# A nanobody at the surface of a DUF1810 protein

The starting design was a 125-residue nanobody (VHH) set against helices and loops of its target, a DUF1810 domain-containing protein from *Aliikangiella*. All structures and binding effects described here were computed, not measured.

Target sequence: MKSSNKDYNLERFKIAQDKCYHKVKAELSTERKLTHWMWYIFPQVYGLGQSATAQFYSIKSLPEANAYWRDPLLAGRLKECCQLLIDARETNITKIMGSPDDLKLCSSMTLFDHVIDNNSVFKLVLEKYYNASADPLTLEKIASWNAASE

Starting design: QVQLQESGGGLVQPGGSLRLSCAASGFTLSKYLMGWFRQAPGKEREFVAASRGFGGITNYADSVKGRFTISTDNAKNTVYLQMNSLNSGDTAVYYCAAKTYRGYSDLSNFPAEYWGQGTQVTVSS

Predicted starting complex, target first:
Amino acid sequence: MKSSNKDYNLERFKIAQDKCYHKVKAELSTERKLTHWMWYIFPQVYGLGQSATAQFYSIKSLPEANAYWRDPLLAGRLKECCQLLIDARETNITKIMGSPDDLKLCSSMTLFDHVIDNNSVFKLVLEKYYNASADPLTLEKIASWNAASE
Amino acid sequence: QVQLQESGGGLVQPGGSLRLSCAASGFTLSKYLMGWFRQAPGKEREFVAASRGFGGITNYADSVKGRFTISTDNAKNTVYLQMNSLNSGDTAVYYCAAKTYRGYSDLSNFPAEYWGQGTQVTVSS
């Protein structure tokens, strides 16, 4: 059933998150992102970020996105971070995340909402902060994955 | 090629409102960051507002926050700037601007690639 972890190298996320996850939760709880963790806390599709770091932590396929969500630690952390944003009193995501991380969050929520079943915490984030709009560049990337995998 | 055409400028009294439009052609808004800049006589062009073509993500210069609103109509391929509570400091030529969204760009650092011709806004009593 399962590709080994080395097929997607999910450890790259765990290693990065383990160093700073308590800080990530603190910043989200106080509604102000202050440090640099966007790429491995809210992963995005390959091709939107240009830096080596953005490319290293990018999600490159539907099976990788599903593997991320099936990992109990990664899924639990992603859900917890989303819940902190859902519970926030601030409604302007740019004030919480800053620019361009406000754009990156939309892309990440679009990715996981698209490839994960309904009742999604990701849809709730999109509804609260993005007028229920999806990131069209992320949807284009996902569509290209579907064409290639067929 | 990308073309931007502003309209809606004019003379308005202090405290009044004005809505600028920027019709875009040669691209779809969802693939561009869109913005407004302004230039008063003898001053440098300054950032006013920026938006993605979707999702409500915006940024504003401090001098206009709470008074100006940038918005988009993807069906008309048009960007708007609603300007309320205008004062004499808002008198300027207003330019529509666009930048290709190839990846994430900081809305506060908006190095525009395309510019409109500008529309004059004059606030006088």

Numbering runs sequentially along each chain, without an antibody numbering scheme. Residues belong to the binder unless identified as the target's.

In CDR1, K31 formed a salt bridge with target E140. In CDR2, R52 rested on target L103, F54 lay against target C106, A134, D135 and P136, and I57 met target D102, L103 and Y130. In CDR3, Y101 leaned on target L137, and L107 made a backbone hydrogen bond to target S99. Y104 hydrogen-bonded to target Q44 and S107 while nestling among target L48, G49, P100, L103 and K104.

Each trial modified the current lead, initially this design, and was compared with it.

## Trial 1: K31T

K31T was predicted to be an affinity-reducing change. K31 had paired with target E140, whereas the variant could not be placed reliably. Threonine, short and uncharged, probably gave up a useful attraction. The starting design remained the current lead.

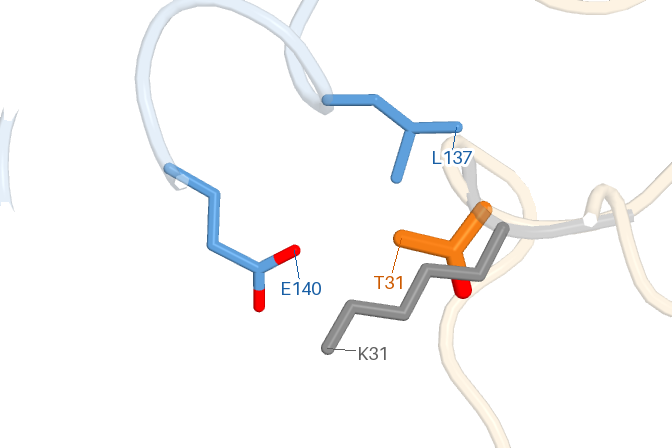
K31T is shown near target L137 and E140, with the old side chain gray, the new one orange and target residues blue. Dashes in these pictures mark polar contacts in a single prediction; the discussion ignores those that don't recur across predictions.

## Trial 2: T58A and Y104K

The T58A and Y104K substitutions reduced predicted affinity and were dropped. T58 had only grazed target T94, while Y104 had supplied hydrogen bonds and broad packing. Losing the tyrosine was the likelier cause, though the variant's uncertain placement left this unconfirmed.

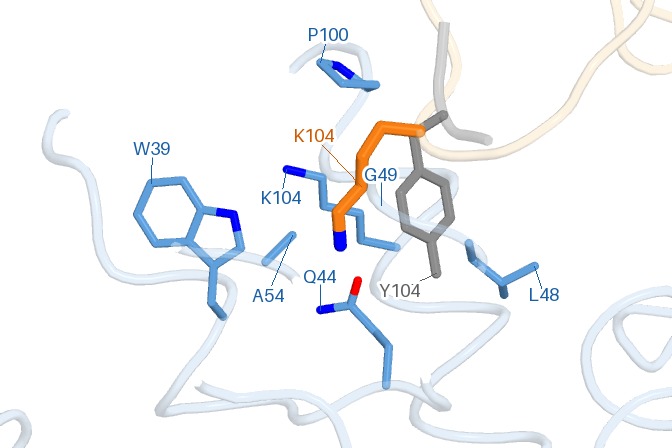
Y104K is shown in an overlay with target Q44, L48, P100 and K104.

## Trial 3: F54V and D106T

With F54V and D106T, the binder was predicted to bind about as tightly. Of the phenylalanine's partners, valine kept only target P136. T106 brushed target S99, as D106 had, and also target P100. A smaller hydrophobic residue at 54 seemed tolerable in this pairing, but neither substitution was kept.

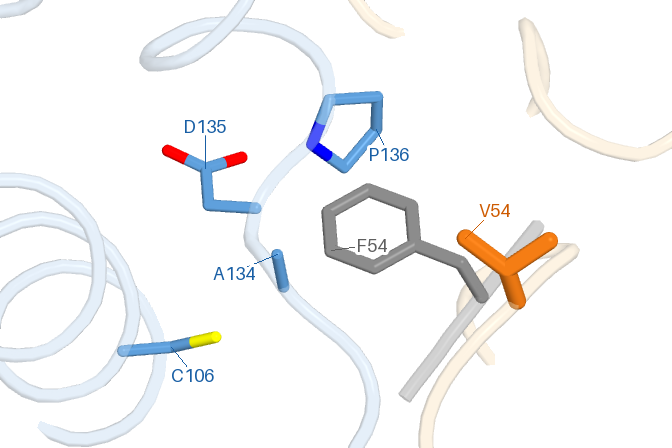
F54V is shown beside target C106, A134, D135 and P136.

## Trial 4: K31R and A112P

The prediction placed K31R with A112P above the current lead, and both were carried forward. R31 preserved the salt bridge with target E140, and position 112 had no lasting target contact before or after. Arginine's broad charged group may have suited the carboxylate better, or proline may have stiffened CDR3; the trial did not separate them.

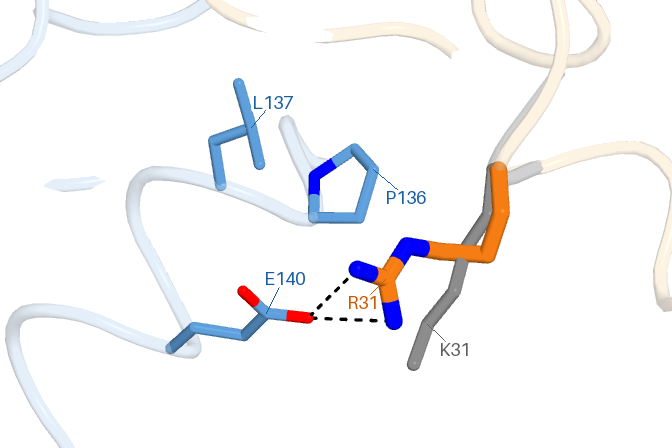
K31R is shown in an overlay with target P136, L137 and E140.

## Trial 5: G56D and Y104Q

The computed effect of G56D and Y104Q on binding was strongly negative, and both were discarded. G56 had skimmed target N131, and Y104 had sat between target L48, P100 and their neighbours. No dependable arrangement emerged for the variant. Glutamine can hydrogen-bond but may have replaced the ring poorly, and aspartate may have strained CDR2.

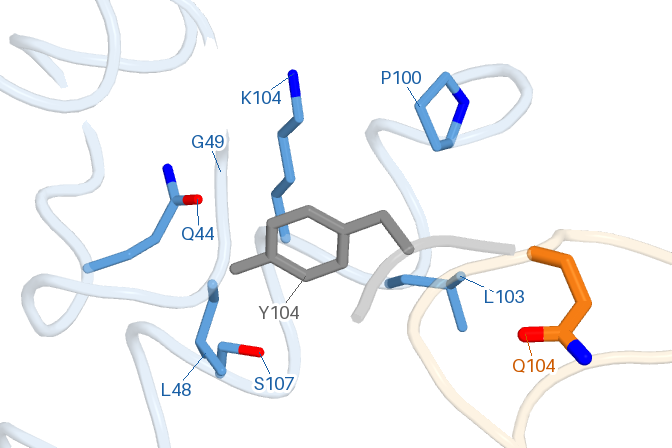
Y104Q is shown in an overlay with target Q44, L48, P100 and S107.

## Trial 6: S30A and Y104D

When the binder received S30A and Y104D, its predicted affinity fell sharply, so the current lead stood. The variant's contacts could not be assigned. Because S30 had made only glancing contact with target P136, suspicion fell on the short aspartate, which probably could not span the space that tyrosine had occupied.

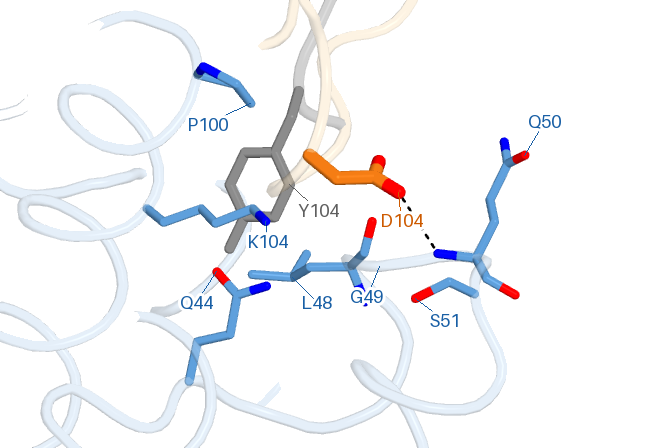
Y104D is shown near target Q44, L48, G49 and K104.

## Trial 7: R52Y and Y101R

R52Y with Y101R was predicted to be an affinity-enhancing change, and the variant became the current lead. Y52 lay against target L103, as R52 had. R101 kept the old contact with target L137, reached target L103 and added a salt bridge with target D135. Arginine's aliphatic stem and charged tip plausibly suited leucines beside an acid, although Y52 may also have contributed.

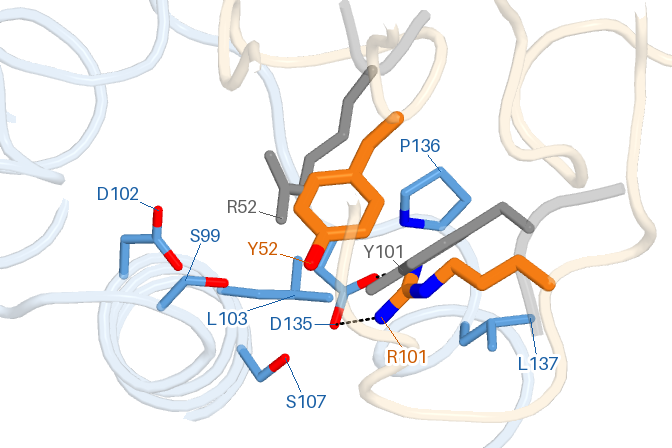
Y101R and R52Y are shown with target L103, D135 and L137.

## Trial 8: Y52L and F54L

The Y52L and F54L substitutions greatly reduced modelled affinity and were not kept. L52 still met target L103, but L54 lost the phenylalanine's hold on target L103, D135 and P136. R101 also slipped off target L103. Removing both rings may have loosened the whole patch.

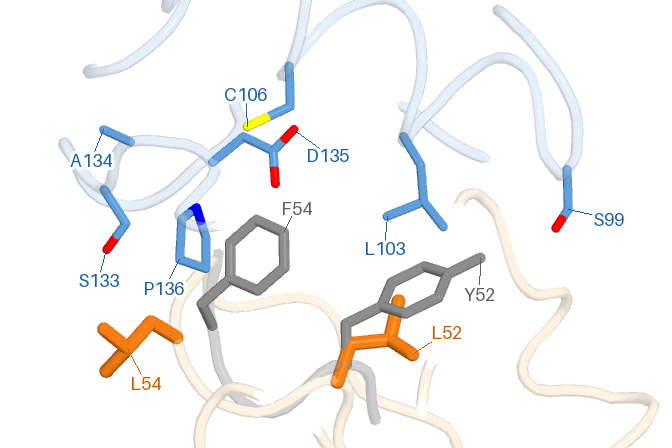
F54L and Y52L are shown with target L103, A134, D135 and P136.

## Trial 9: R102L and Y104E

With R102L and Y104E, the binder was expected to bind far less tightly, and the pair was set aside. R102 had just reached target L137, while Y104 had combined broad packing with a hydrogen bond to target Q44. Without a trustworthy model of the new complex, the loss could not be assigned to either substitution.

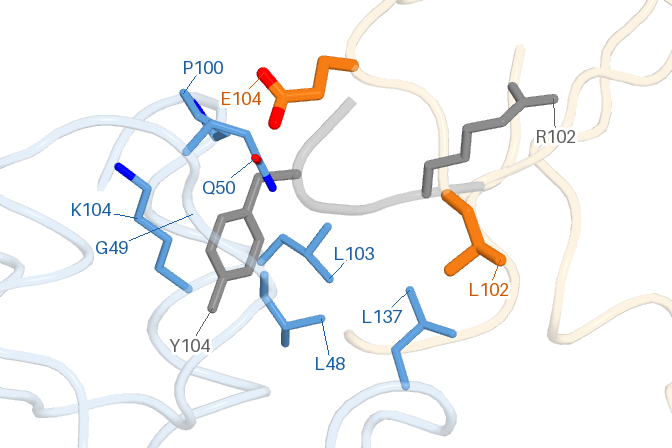
Y104E and R102L are shown in an overlay with target L48, K104 and L137.

## Trial 10: G55Y and R102N

The prediction placed G55Y with R102N far below the current lead, which was retained. G55 had lightly touched target Y129, Y130, N131 and S133, and R102 had grazed target L137. The variant's position was unresolved. A ring may have been too bulky at 55, though losing R102 could also have mattered.

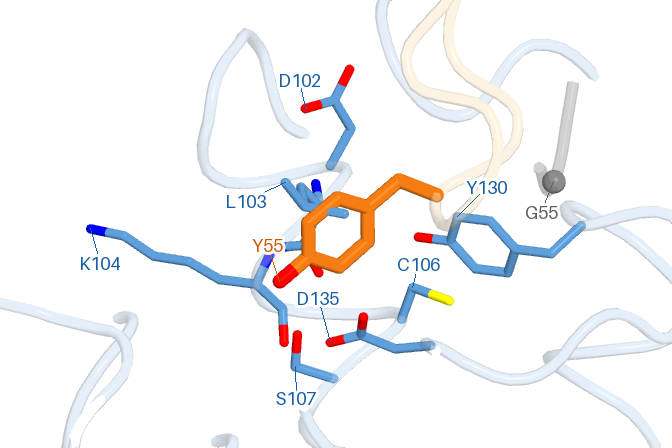
G55Y is shown in an overlay with target L103, C106, Y130 and D135.

## Trial 11: G55H and Y104R

The predicted effect of G55H and Y104R on binding was strongly negative, and neither was adopted. No clear binding geometry emerged. Histidine may have crowded the glycine's place near target Y130, while arginine put positive charge where tyrosine had lain against target K104, itself positive.

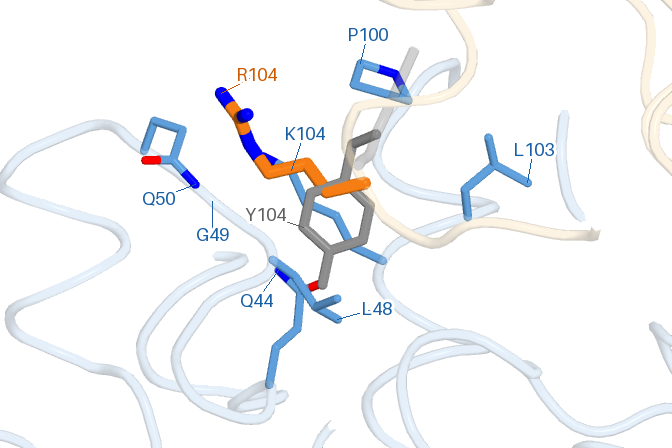
Y104R is shown near target Q44, L48, P100 and K104.

## Trial 12: F54Y and G56I

After F54Y and G56I were introduced, computed affinity fell steeply, leaving the current lead in place. I56 gained packing against target Y130 and N131. However, Y54 left the phenylalanine's site and merely brushed target S133, and R101 lost contact with target L103. Either the added hydroxyl or the bulk at 56 may have displaced CDR2.

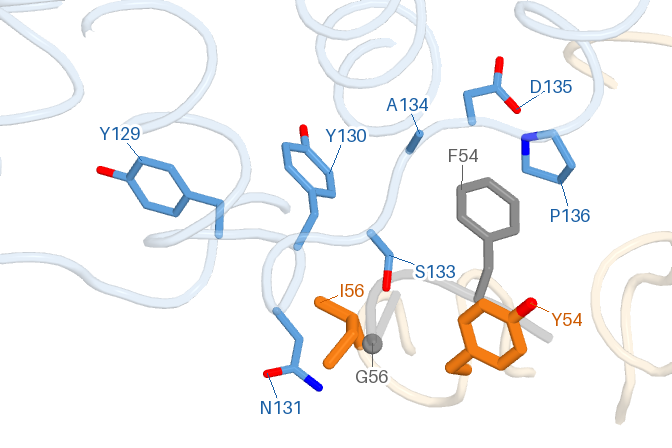
F54Y and G56I are shown with target Y130, N131, S133 and P136.

## Trial 13: I57R and G103Y

I57R with G103Y was predicted to be a strongly affinity-reducing change and was discarded. I57 had rested against target D102, L103 and Y130, while G103 had skirted target L48, L103 and L137. The new contacts were uncertain, but larger side chains may have fitted these largely hydrophobic spaces poorly.

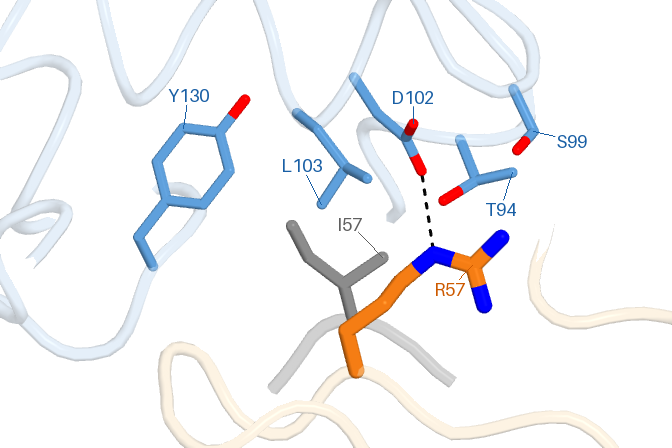
I57R is shown beside target D102, L103 and Y130.

## Trial 14: R101W and Y104R

The R101W and Y104R substitutions sharply reduced predicted affinity and were dropped. The variant could not be positioned with confidence. Tryptophan could not reproduce the salt bridge from R101 to target D135, and R104 again risked repulsion from target K104, so either could have been responsible.

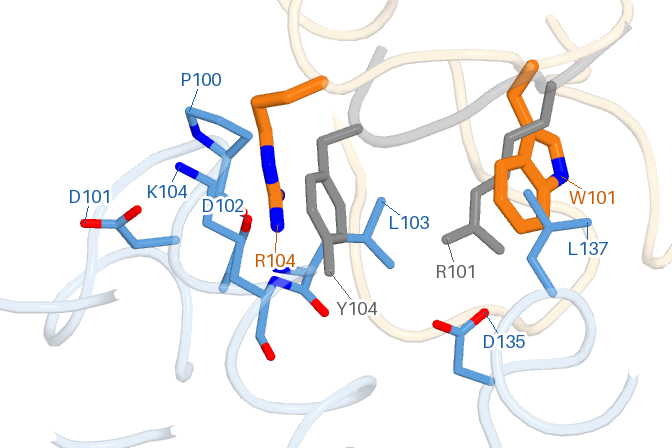
Y104R and R101W are shown in an overlay with target L103, K104, D135 and L137.

## Trial 15: I57L and Y104E

With I57L and Y104E, the modelled binder appeared to bind about as tightly, and the current lead was unchanged. L57 kept isoleucine's partners. E104 packed less widely than tyrosine but still hydrogen-bonded to target Q44, adding a backbone-to-backbone hydrogen bond with target L48 and a salt bridge with target K104.

These polar contacts may have compensated for the ring. Since Y104E had fared far worse alongside R102L, its outcome seemed to depend on the accompanying substitution.

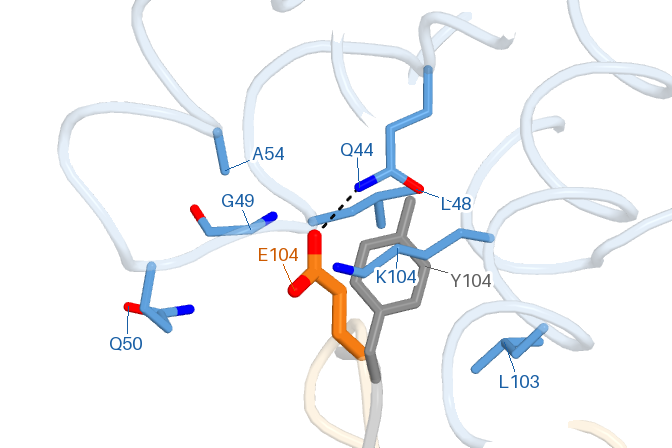
Y104E is shown with target Q44, L48, G49 and K104.

## Trial 16: G103P

The prediction placed G103P below the current lead, so glycine stayed. Proline pressed more closely on target L48 and L137, but F54 and R101 lost their packing against target L103, and Y104 its packing against target Q44. The constrained backbone probably gained local contact at the expense of the wider fit.

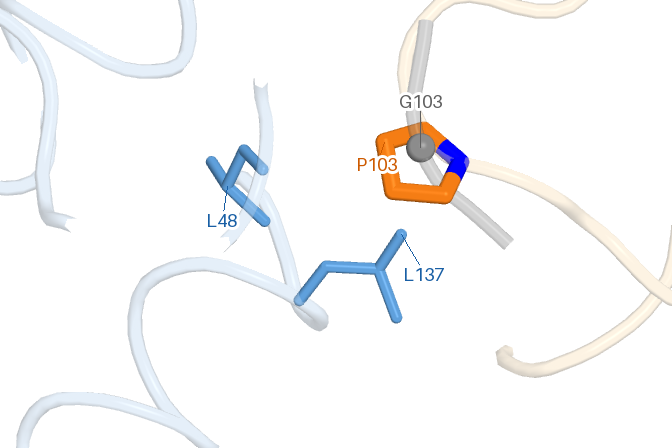
G103P is shown beside target L48 and L137.

## Trial 17: Y52F and S105E

The computed effect of Y52F and S105E on binding was strongly positive, and both entered the current lead. F52 lay on target L103, just as tyrosine had. S105 had made no stable target contact, and E105 only grazed target S99, P100 and L103. These small differences did not explain so large a gain.

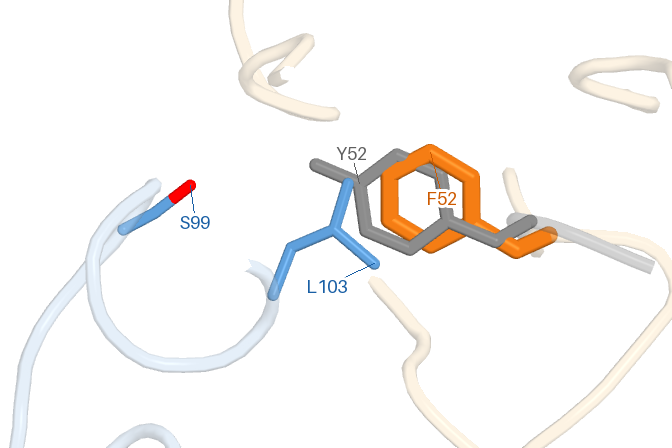
Y52F is shown near target S99 and L103.

## Trial 18: F52Y

When the binder was modified by F52Y, its predicted affinity rose, and the substitution was kept. The ring stayed against target L103, while F54 gained packing with target A134 and D106 with target S99. The hydroxyl may have subtly adjusted how the loops sat.

This reversal left S105E as the only difference from the design of trial 7, pointing to that substitution as the source of the large gain in trial 17.

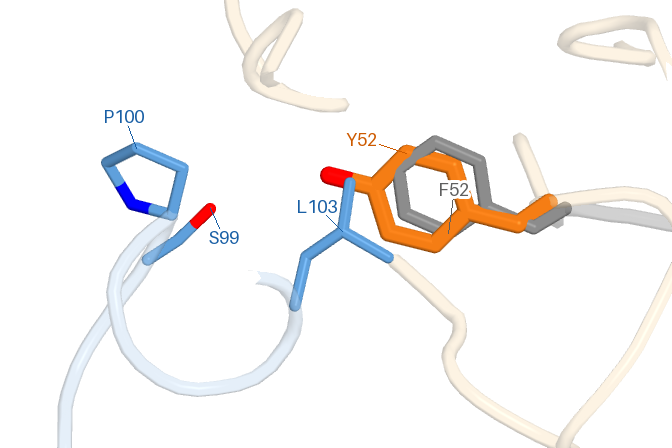
F52Y is shown near target S99, P100 and L103.

## The resulting design

The best design overall came from trial 18: QVQLQESGGGLVQPGGSLRLSCAASGFTLSRYLMGWFRQAPGKEREFVAASYGFGGITNYADSVKGRFTISTDNAKNTVYLQMNSLNSGDTAVYYCAAKTRRGYEDLSNFPPEYWGQGTQVTVSS

It carried K31R, R52Y, Y101R, S105E and A112P. Its predicted binding was far better than that of the starting design, and its interface was modelled with confidence.

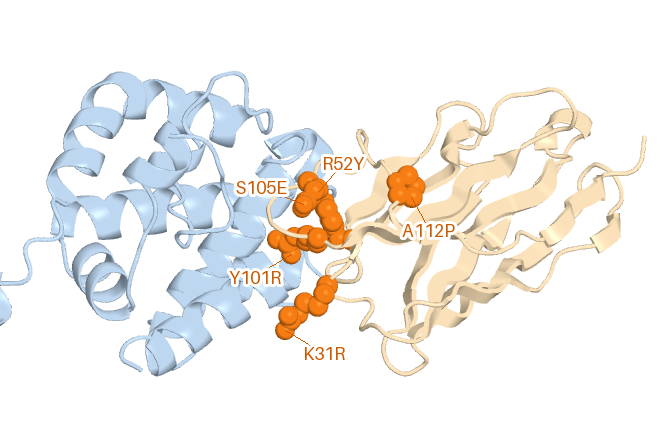
The whole final complex is shown with the target pale blue, the binder pale orange and side chains that differ from the start as orange spheres.

## What this target wants from a binder

The predictions favored a hydrophobic cluster around target L103, built from Y52, F54, I57, the stem of R101 and Y104. Tyrosine outperformed phenylalanine at 52. Phenylalanine was the safest choice at 54, although valine there and leucine at 57 were each tolerated in a paired trial.

Beside this cluster, the predictions favored arginines at 31 and 101, facing target E140 and D135. At 104 they favored tyrosine, which combined broad packing with hydrogen bonds to target Q44 and S107; glutamate kept pace only alongside I57L. They also favored glutamate at 105, for reasons its light contacts did not reveal. D106 hydrogen-bonded to target S99 in the final complex, while the contribution of P112 was never isolated.

The clearest substitutions to avoid were K31T and G103P, each predicted to weaken binding alone. Paired trials argued less directly against bulk at glycines 55, 56 and 103, against replacing R102, and against lysine, arginine, glutamine or aspartate at 104. Added local packing was not favored when the surrounding residues lost their grip on target L103.